# A nanobody against a fish BRCT domain protein

Our target is a BRCT domain-containing protein from a teleost fish, and the sequence may represent just one domain of it. The site spans a short strand, the loops around it and parts of nearby helices, offering a mix of aromatic rings, charged side chains and exposed backbone.

Here is the target: EDPYGGSTDENTDAEAEQDHPIPDLPDFLNGKHFFLYGKFPNNDRRLLLRYIVAFNGVIEDYMTEKVQFVVTSEGWHSSFEDALVDNSNLCFVKPAWIYAINERQKMLPYQPYTVVP

And here is our starting binder, a 124-residue nanobody: QVQLVESVGGLVQPGDSLRLSCAASGPGVSLYDMAWFRQVPGKEREFVSHISRDGSTYYADSVEGRFTISRDSAKRTVYLQMNTLAPEDTAAYYCAAGDAEYLPSFGYTRGISWGQGTLVTVSS

Here is the predicted structure of the unmutated complex.
């Protein structure tokens, strides 16, 4: 699997590529902050991290007030309700949202993908 | 980020019991697994006990049967009941919190919040 679009670090120094047209990188998740929660089947955590970064989203290593989206393969748990008391801005979403954005190559609303009780 | 504050430890004699608590605060603390680690000065930090968000508990072989980890219903405080203490249990005890995927990595990996530690001394 090739890390296209995800190479924004030193390994792809900009001065080396200014002679070649580089395709525009998708920024579907620009400005959105994500926390990957719990267990994910089939190494999906790594895949999700790759897609979110490739779409210019931000992965938070810690639950902070910056987190807007908690991505989880797990069902609703009472701990989610407790977390909403602390930060009512959280949205709990299934990985399918990120996969659908990748599949269709456009931003999609998250609401159909929310984790519900 | 989640902040963790351990209770005051203590100086006890072999065979005594001691209960440690760790109060967690901050956004999303209910989503974390919690654990206790300990460290003897000059040695690497070692795993003691872990409680998952679903209540499952795990123990290092050296403490199983003697120590019990538990968590309050609000998932903001974790406890370590230490029974039958021995001199080899002397250490700084650290509370840790993190996602289930990260916390078993132990040590200083990203995504784990640590308390400042509390000293437990078991003197002969």
């Amino acid at each position: 699997e090739d890390p296209y679009g995800g190479s924004t670090d030193e390994n792809t120094d900009a001065e080396a590529e200014q002679d070649h047209p580089i395709p525009d990188l998708p920024d579907f998740l620009n400005g959105k902050h994500f926390f990957l929660y719990g267990k994910f089947p089939n190494n999906d955590r790594r895949l999700l991290l790759r897609y979110i970064v490739a779409f210019n989203g931000v992965i938070e290593d810690y639950m902070t007030e910056k987190v807007q989206f908690v991505v989880t393969s797990e069902g609703w748990h009472s701990s989610f309700e407790d977390a909403l008391v602390d930060n009512s801005n959280l949205c709990f979403v299934k990985p399918a949202w990120i996969y659908a954005i990748n599949e269709r190559q456009k931003m999609l609303p998250y609401q159909p993908y929310t984790v519900v009780p | 980020q989640v902040q963790l504050v351990e209770s005051v430890g203590g100086l006890v004699q072999p065979g005594d019991s001691l209960r440690l608590s760790c109060a967690a605060s901050g956004p999303g603390v209910s989503l974390y697994d919690m654990a206790w680690f300990r460290q003897v000065p000059g040695k690497e930090r070692e795993f003691v006990s872990h409680i998952s968000r679903d209540g499952s508990t795990y123990y290092a072989d050296s403490v199983e049967g003697r120590f019990t980890i538990s968590r309050d219903s609000a998932k903001r405080t974790v406890y370590l009941q230490m029974n039958t203490l021995a001199p080899e249990d002397t250490a700084a005890y650290y509370c840790a919190a993190g996602d289930a995927e990260y916390l078993p990595s132990f040590g200083y990996t990203r995504g784990i919040s640590w308390g400042q530690g509390t000293l437990v001394t078991v003197s002969s």

Numbering runs sequentially along each chain, with no antibody scheme. Every structure and outcome you will meet is a computed prediction, and none comes from an assay.

At the outset, the binder's CDR1 lies across the target's Tyr37, Met63 and the helix around Ser79. CDR2 reaches target Tyr37 and Glu74, and CDR3 meets Arg45, Asp61 and Tyr62. Mutations are always in the binder, and we compare each mutant with the baseline, the best design so far.

## The CDR loops around target Arg45 and Tyr62

Y102Q/I112Q leaves the nanobody a weaker binder, by prediction. In the baseline, its Tyr102 hydrogen-bonds to target Arg45, and its Ile112 just grazes target Tyr62. The mutant cannot be placed reliably, so we have no new contacts to read. Glutamine may lack the tyrosine's reach, but either mutation could be responsible.

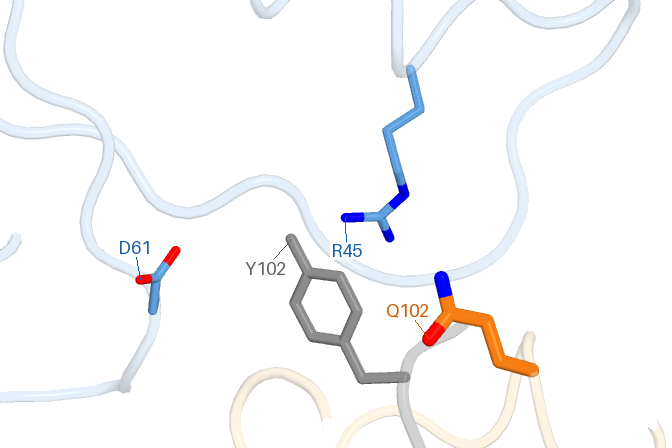
Y102Q laid onto the earlier design's pose near target Arg45 and Asp61, with the old side chain gray, the new one orange and target residues blue. Dashes in these pictures mark polar contacts in a single prediction; only those that persist from model to model count as bonds in the text.

The modelled complex with Y32R/G111P holds together far less tightly than the baseline's. Binder Tyr32 normally rests against target Phe35 and Met63 and hydrogen-bonds to the Met63 backbone, while the backbone of binder Gly111 bonds to target Tyr62. No dependable pose emerges. Plausibly, arginine's charge suits that greasy patch poorly, and proline both stiffens the loop and removes a backbone NH.

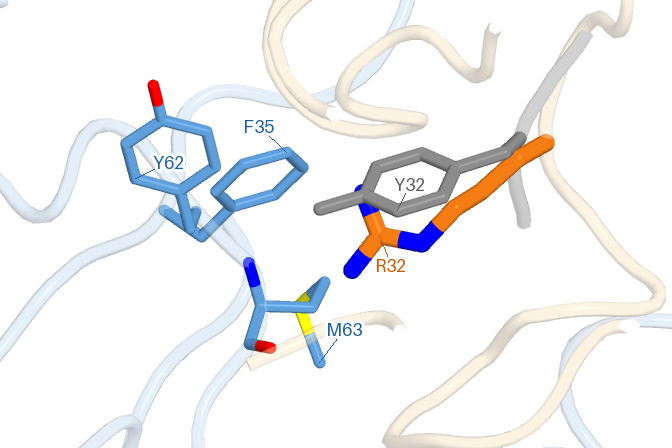
Y32R laid onto the earlier design's pose, with target Phe35, Tyr62 and Met63.

If R53H/S113V goes ahead, the baseline is predicted to be outperformed. At binder position 53, histidine keeps arginine's packing and hydrogen bond with target Tyr37, and trades the salt bridge to Glu74 for a hydrogen bond. Valine at 113 leans on target Tyr62, which serine hardly reached, and the backbone of binder Ala100 gains a bond to target Lys39. The added nonpolar contact may help, though we cannot divide the credit. This becomes our baseline.

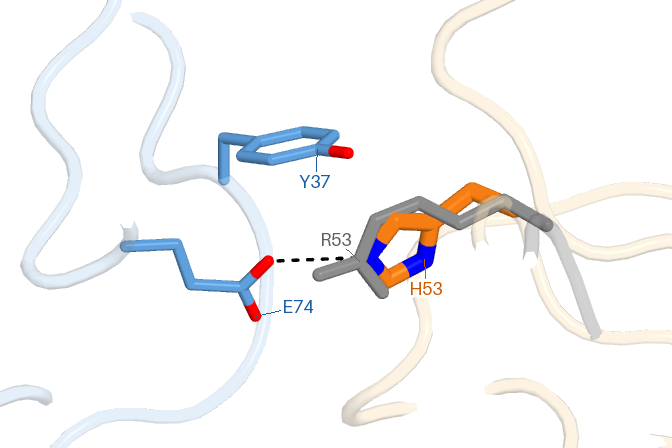
R53H beside target Tyr37 and Glu74.

## CDR1 against target Met63 and the Ser79 helix

The Y32W/Y102R mutant is thought to be far less able to bind. It disturbs binder Tyr32's contacts with target Phe35 and Met63, along with Tyr102, which by now only brushes target Arg45. The mutant's position is uncertain. Tryptophan may be too bulky here, and the new arginine may be repelled by Arg45.

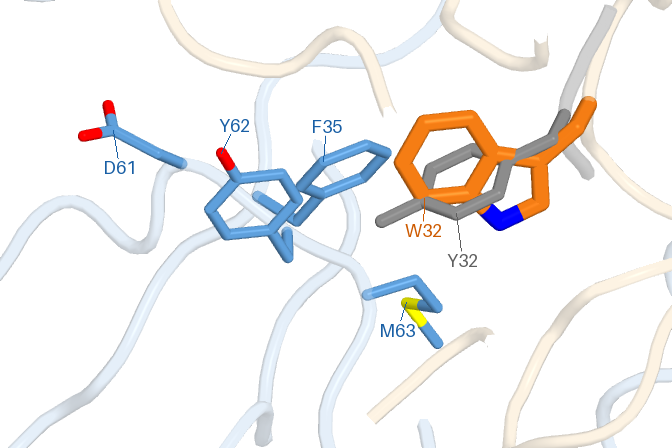
Y32W among target Phe35, Asp61, Tyr62 and Met63.

For Y32F/V113I, we compute much weaker binding, again without a trustworthy pose. Look at how small these changes are. Phenylalanine lacks only the hydroxyl that presumably bonds to the target's Met63 backbone, and isoleucine adds one carbon next to target Tyr62. I suspect the hydroxyl, but the pair does not isolate it.

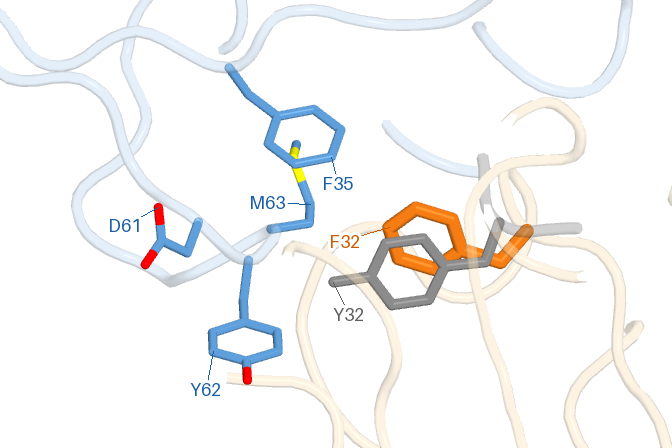
Y32F with target Phe35, Asp61, Tyr62 and Met63.

With S30K/T109I, we'd expect binding far weaker than the baseline's. Binder Ser30 nestles against target Ser79 and Asp82 and hydrogen-bonds to the backbone of Ser79 and Ala83, whereas binder Thr109 only skims target Tyr62. The mutant finds no convincing placement. Lysine might seem attractive beside an aspartate, but it probably cannot reproduce serine's short, close bonds to the helix.

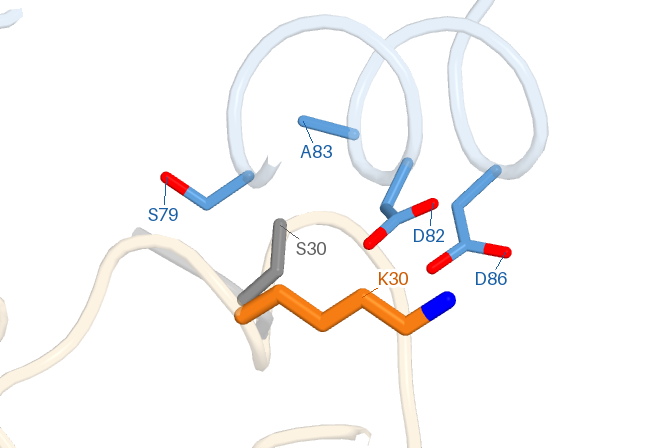
S30K near target Ser79, Asp82, Ala83 and Asp86.

## The target's Phe35 to Gly38 stretch and its neighbors

H53R/D99Q makes the nanobody a stronger predicted binder. Back at position 53, arginine keeps the Tyr37 contacts, restores the salt bridge with target Glu74, and also reaches His77 and Ser79. At 99, aspartate lay against target Tyr37, bonded to the Gly38 backbone and formed a salt bridge with Arg45. Glutamine turns that bridge into a hydrogen bond, keeps the rest, and adds packing against Phe35 and a bond to the Leu36 backbone. Its greater length and its amide, which can donate as well as accept hydrogen bonds, likely explain this.

Elsewhere, binder Glu101 forms a salt bridge with Arg45, while the binder's Ser30 backbone and Lys75 let go of Ser79, and Ala100 releases Lys39. We carry both mutations forward.

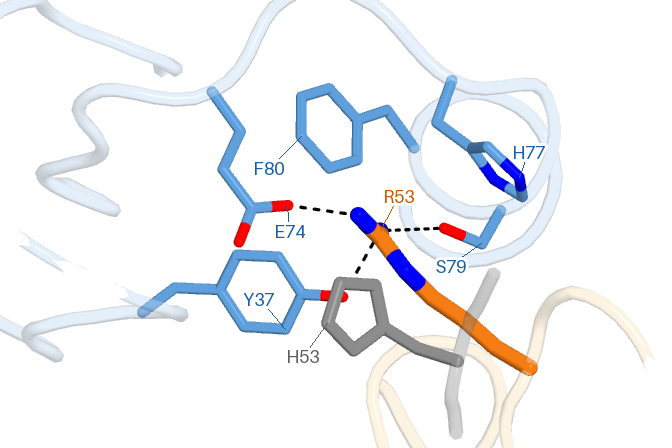
H53R with target Tyr37, Glu74, His77, Ser79 and Phe80.

The P27G/Y32F complex is predicted to be less tightly bound than this new baseline. Binder Pro27 sat against target Thr64, and glycine gives that up for faint contact with Met63 and Asp86. Phe32 lies against target Phe35 and Met63, but the hydrogen bond to the Met63 backbone is gone. That supports our suspicion about the hydroxyl, although a floppier CDR1 could also contribute.

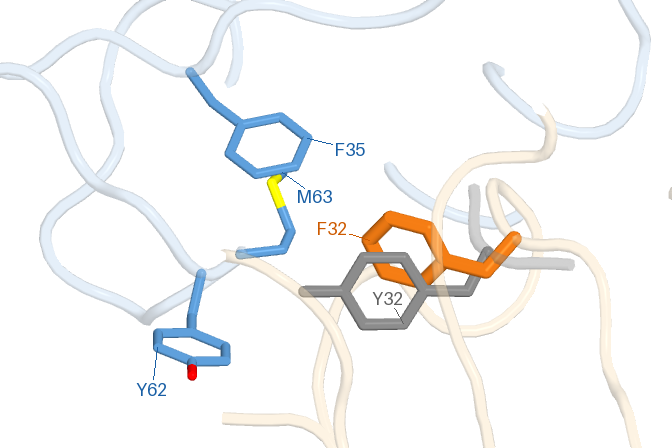
Y32F beside target Phe35, Tyr62 and Met63.

If we make V29K/Q99F, the baseline is expected to remain the better binder by a wide margin. Binder Val29 has only a glancing contact with target Asp86, but Gln99 bonds to Leu36, Gly38 and Arg45. We get no reliable pose, though a phenylalanine side chain can make none of those hydrogen bonds.

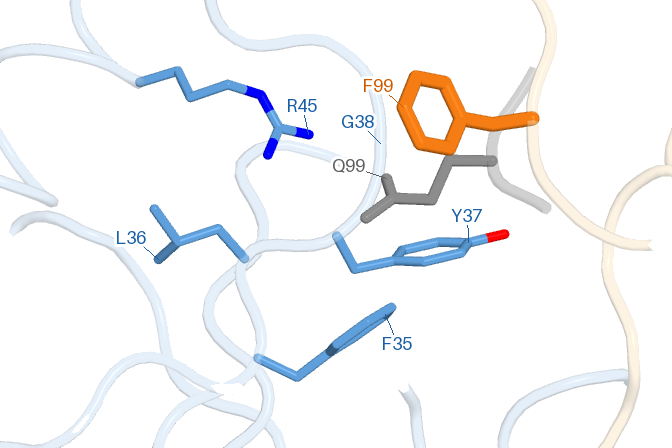
Q99F laid onto the earlier design's pose, with target Phe35, Leu36, Tyr37, Gly38 and Arg45.

G26N/Q99F is likewise thought to leave the nanobody far less able to bind, with its placement unresolved. Binder Gly26 is also peripheral, scarcely meeting target Asp86. Seeing the same result with a different partner mutation points toward Phe99, and suggests that a ring cannot substitute for the polar bonds, even among aromatic neighbors.

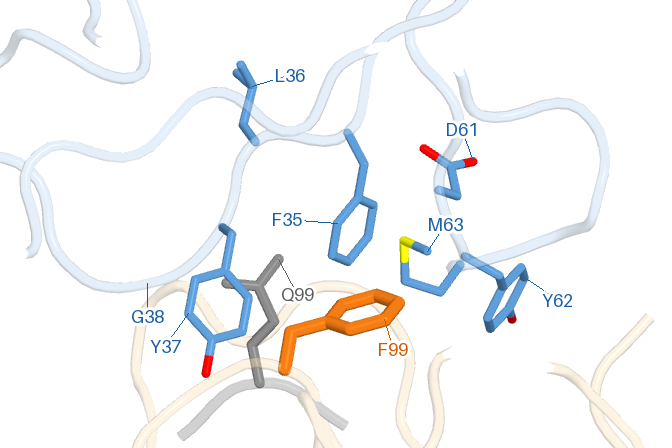
Q99F with target Phe35, Leu36, Tyr37, Gly38, Asp61, Tyr62 and Met63.

## The base of CDR3 and the rim of the site

For G98A/V113S, the computation gives tighter binding. Neither glycine nor alanine at binder position 98 makes lasting contact with the target, and serine at 113 gives up most of valine's contact with target Tyr62. Binder Glu101 exchanges its Arg45 salt bridge for packing against Lys39. These contacts don't explain the gain. Perhaps alanine steadies the loop next to Gln99, but that is an inference. We adopt this mutant as the baseline.

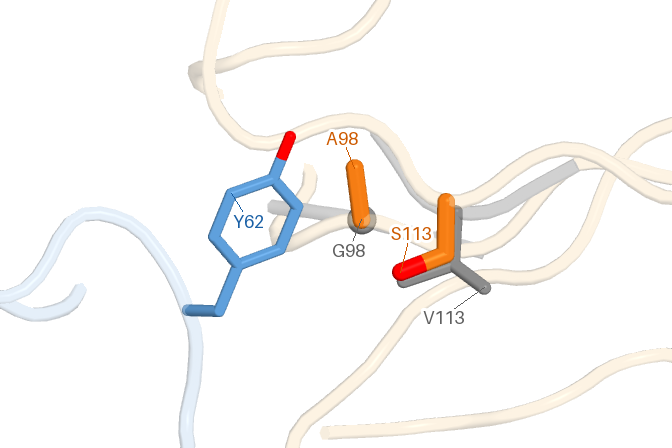
V113S and G98A, shown with target Tyr62.

For P27Y/Q99E, we'd expect weaker binding than the baseline's. Tyr27 keeps proline's contacts with target Thr64 and Glu65 and adds Asn87. Glu99 retains the packing and the Gly38 bond and makes a salt bridge with Arg45, but loses the bond to the Leu36 backbone, probably because a carboxylate has no hydrogen to donate.

The surroundings shift too. Binder Leu31 loses its backbone bond to target Tyr37, Ser30 leaves Asp82, and Arg53 switches a bond from Ser79 to His77, while binder Glu101 and Tyr102 pick up Arg45 and Asp61 respectively. The new contacts apparently do not repay the losses.

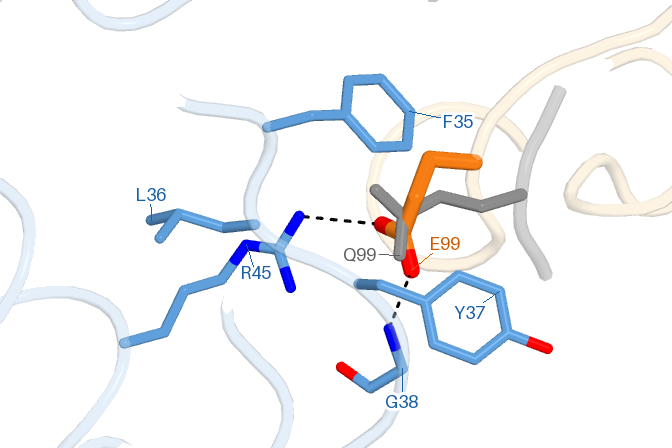
Q99E with target Phe35, Leu36, Tyr37, Gly38 and Arg45.

## The hollow beside target Phe80 and the flank of CDR3

L31I/G111F leaves us with a much weaker predicted binder and no settled pose. Binder Leu31 sits among target Tyr37, Met63, Ser79, Phe80 and Ala83, while Gly111 now lies only loosely against Asp61 and Tyr62. Isoleucine branches closer to the backbone and may fit the hollow badly, or a ring at 111 may crowd the interface.

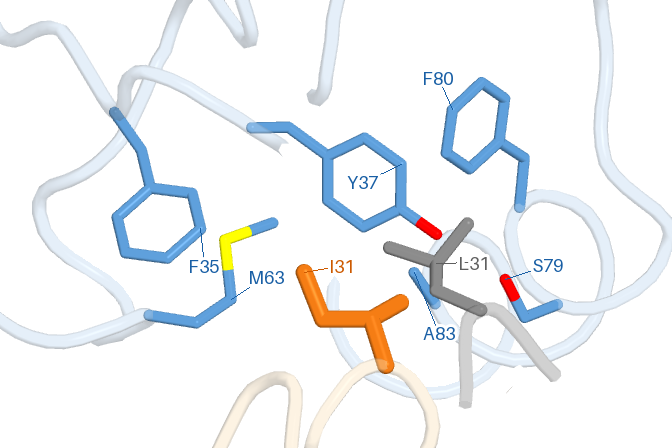
L31I among target Phe35, Tyr37, Met63, Ser79, Phe80 and Ala83.

The modelled F106Y/I112V complex is about as tight as the baseline's. Neither ring at binder position 106 steadily engages the target, and valine at 112 brushes target Tyr62 as lightly as isoleucine did. These conservative changes at the margin seem to matter little, and we keep the baseline.

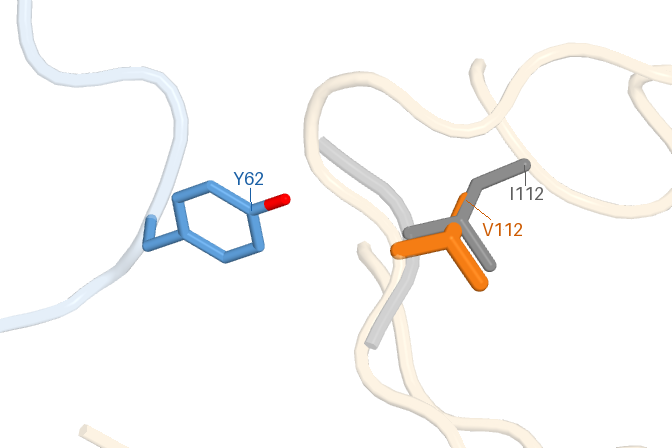
I112V next to target Tyr62.

If L31Y/Y108F goes ahead, the baseline is predicted to bind far better than the mutant, which cannot be positioned with confidence. Binder Tyr108 makes only marginal contact with target Arg45, so Leu31 is the likelier source of trouble. Tyrosine is probably too large for the hollow that leucine fills.

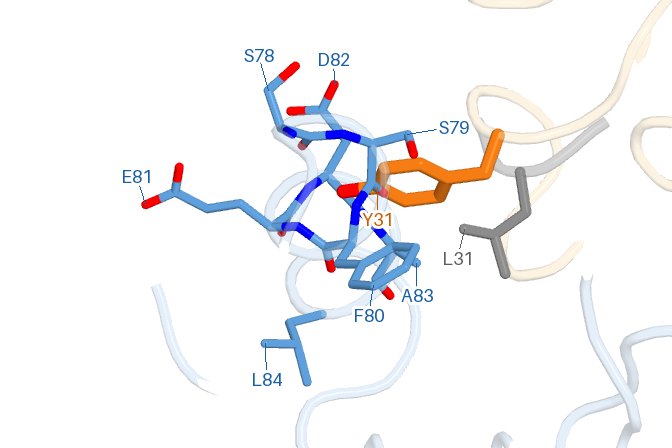
L31Y laid onto the earlier design's pose, with target residues Ser78 through Leu84.

## What this target wants

The best design overall is the baseline reached with G98A/V113S. Because positions 53 and 113 return to their original residues, it differs from the start only by G98A/D99Q. It is predicted to bind far better, with a confidently modelled interface.

Here is its sequence: QVQLVESVGGLVQPGDSLRLSCAASGPGVSLYDMAWFRQVPGKEREFVSHISRDGSTYYADSVEGRFTISRDSAKRTVYLQMNTLAPEDTAAYYCAAAQAEYLPSFGYTRGISWGQGTLVTVSS

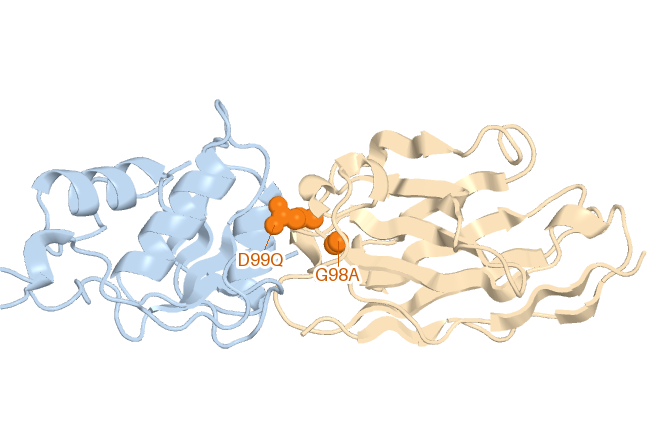
The whole final complex, with the target pale blue, the binder pale orange and side chains that differ from the start as orange spheres.

Bearing in mind that mutations always come in pairs here, the predictions favor keeping the binder's CDR1 core. That means a small hydroxyl at 30 against the target's Ser79 helix, leucine at 31 in the hollow, and tyrosine at 32 to bond to the Met63 backbone. Proline at 27 is worth retaining too.

In CDR3, they favor alanine at 98 with glutamine at 99, a neutral amide that reaches both the target's Leu36 and Gly38 backbone and Arg45. Position 53 appears to suit a hydrogen-bonding side chain that lies against target Tyr37 and reaches Glu74, as both arginine and histidine do. Binder Arg76 and Arg110 supply salt bridges to target Asp86 and Asp61, though neither is varied here.

The predictions argue against reshaping positions 30 to 32, putting a ring or an acid at 99, and replacing Tyr102 or Gly111. Above all, they favor a close fit and hydrogen bonds to the target's backbone over extra bulk or charge.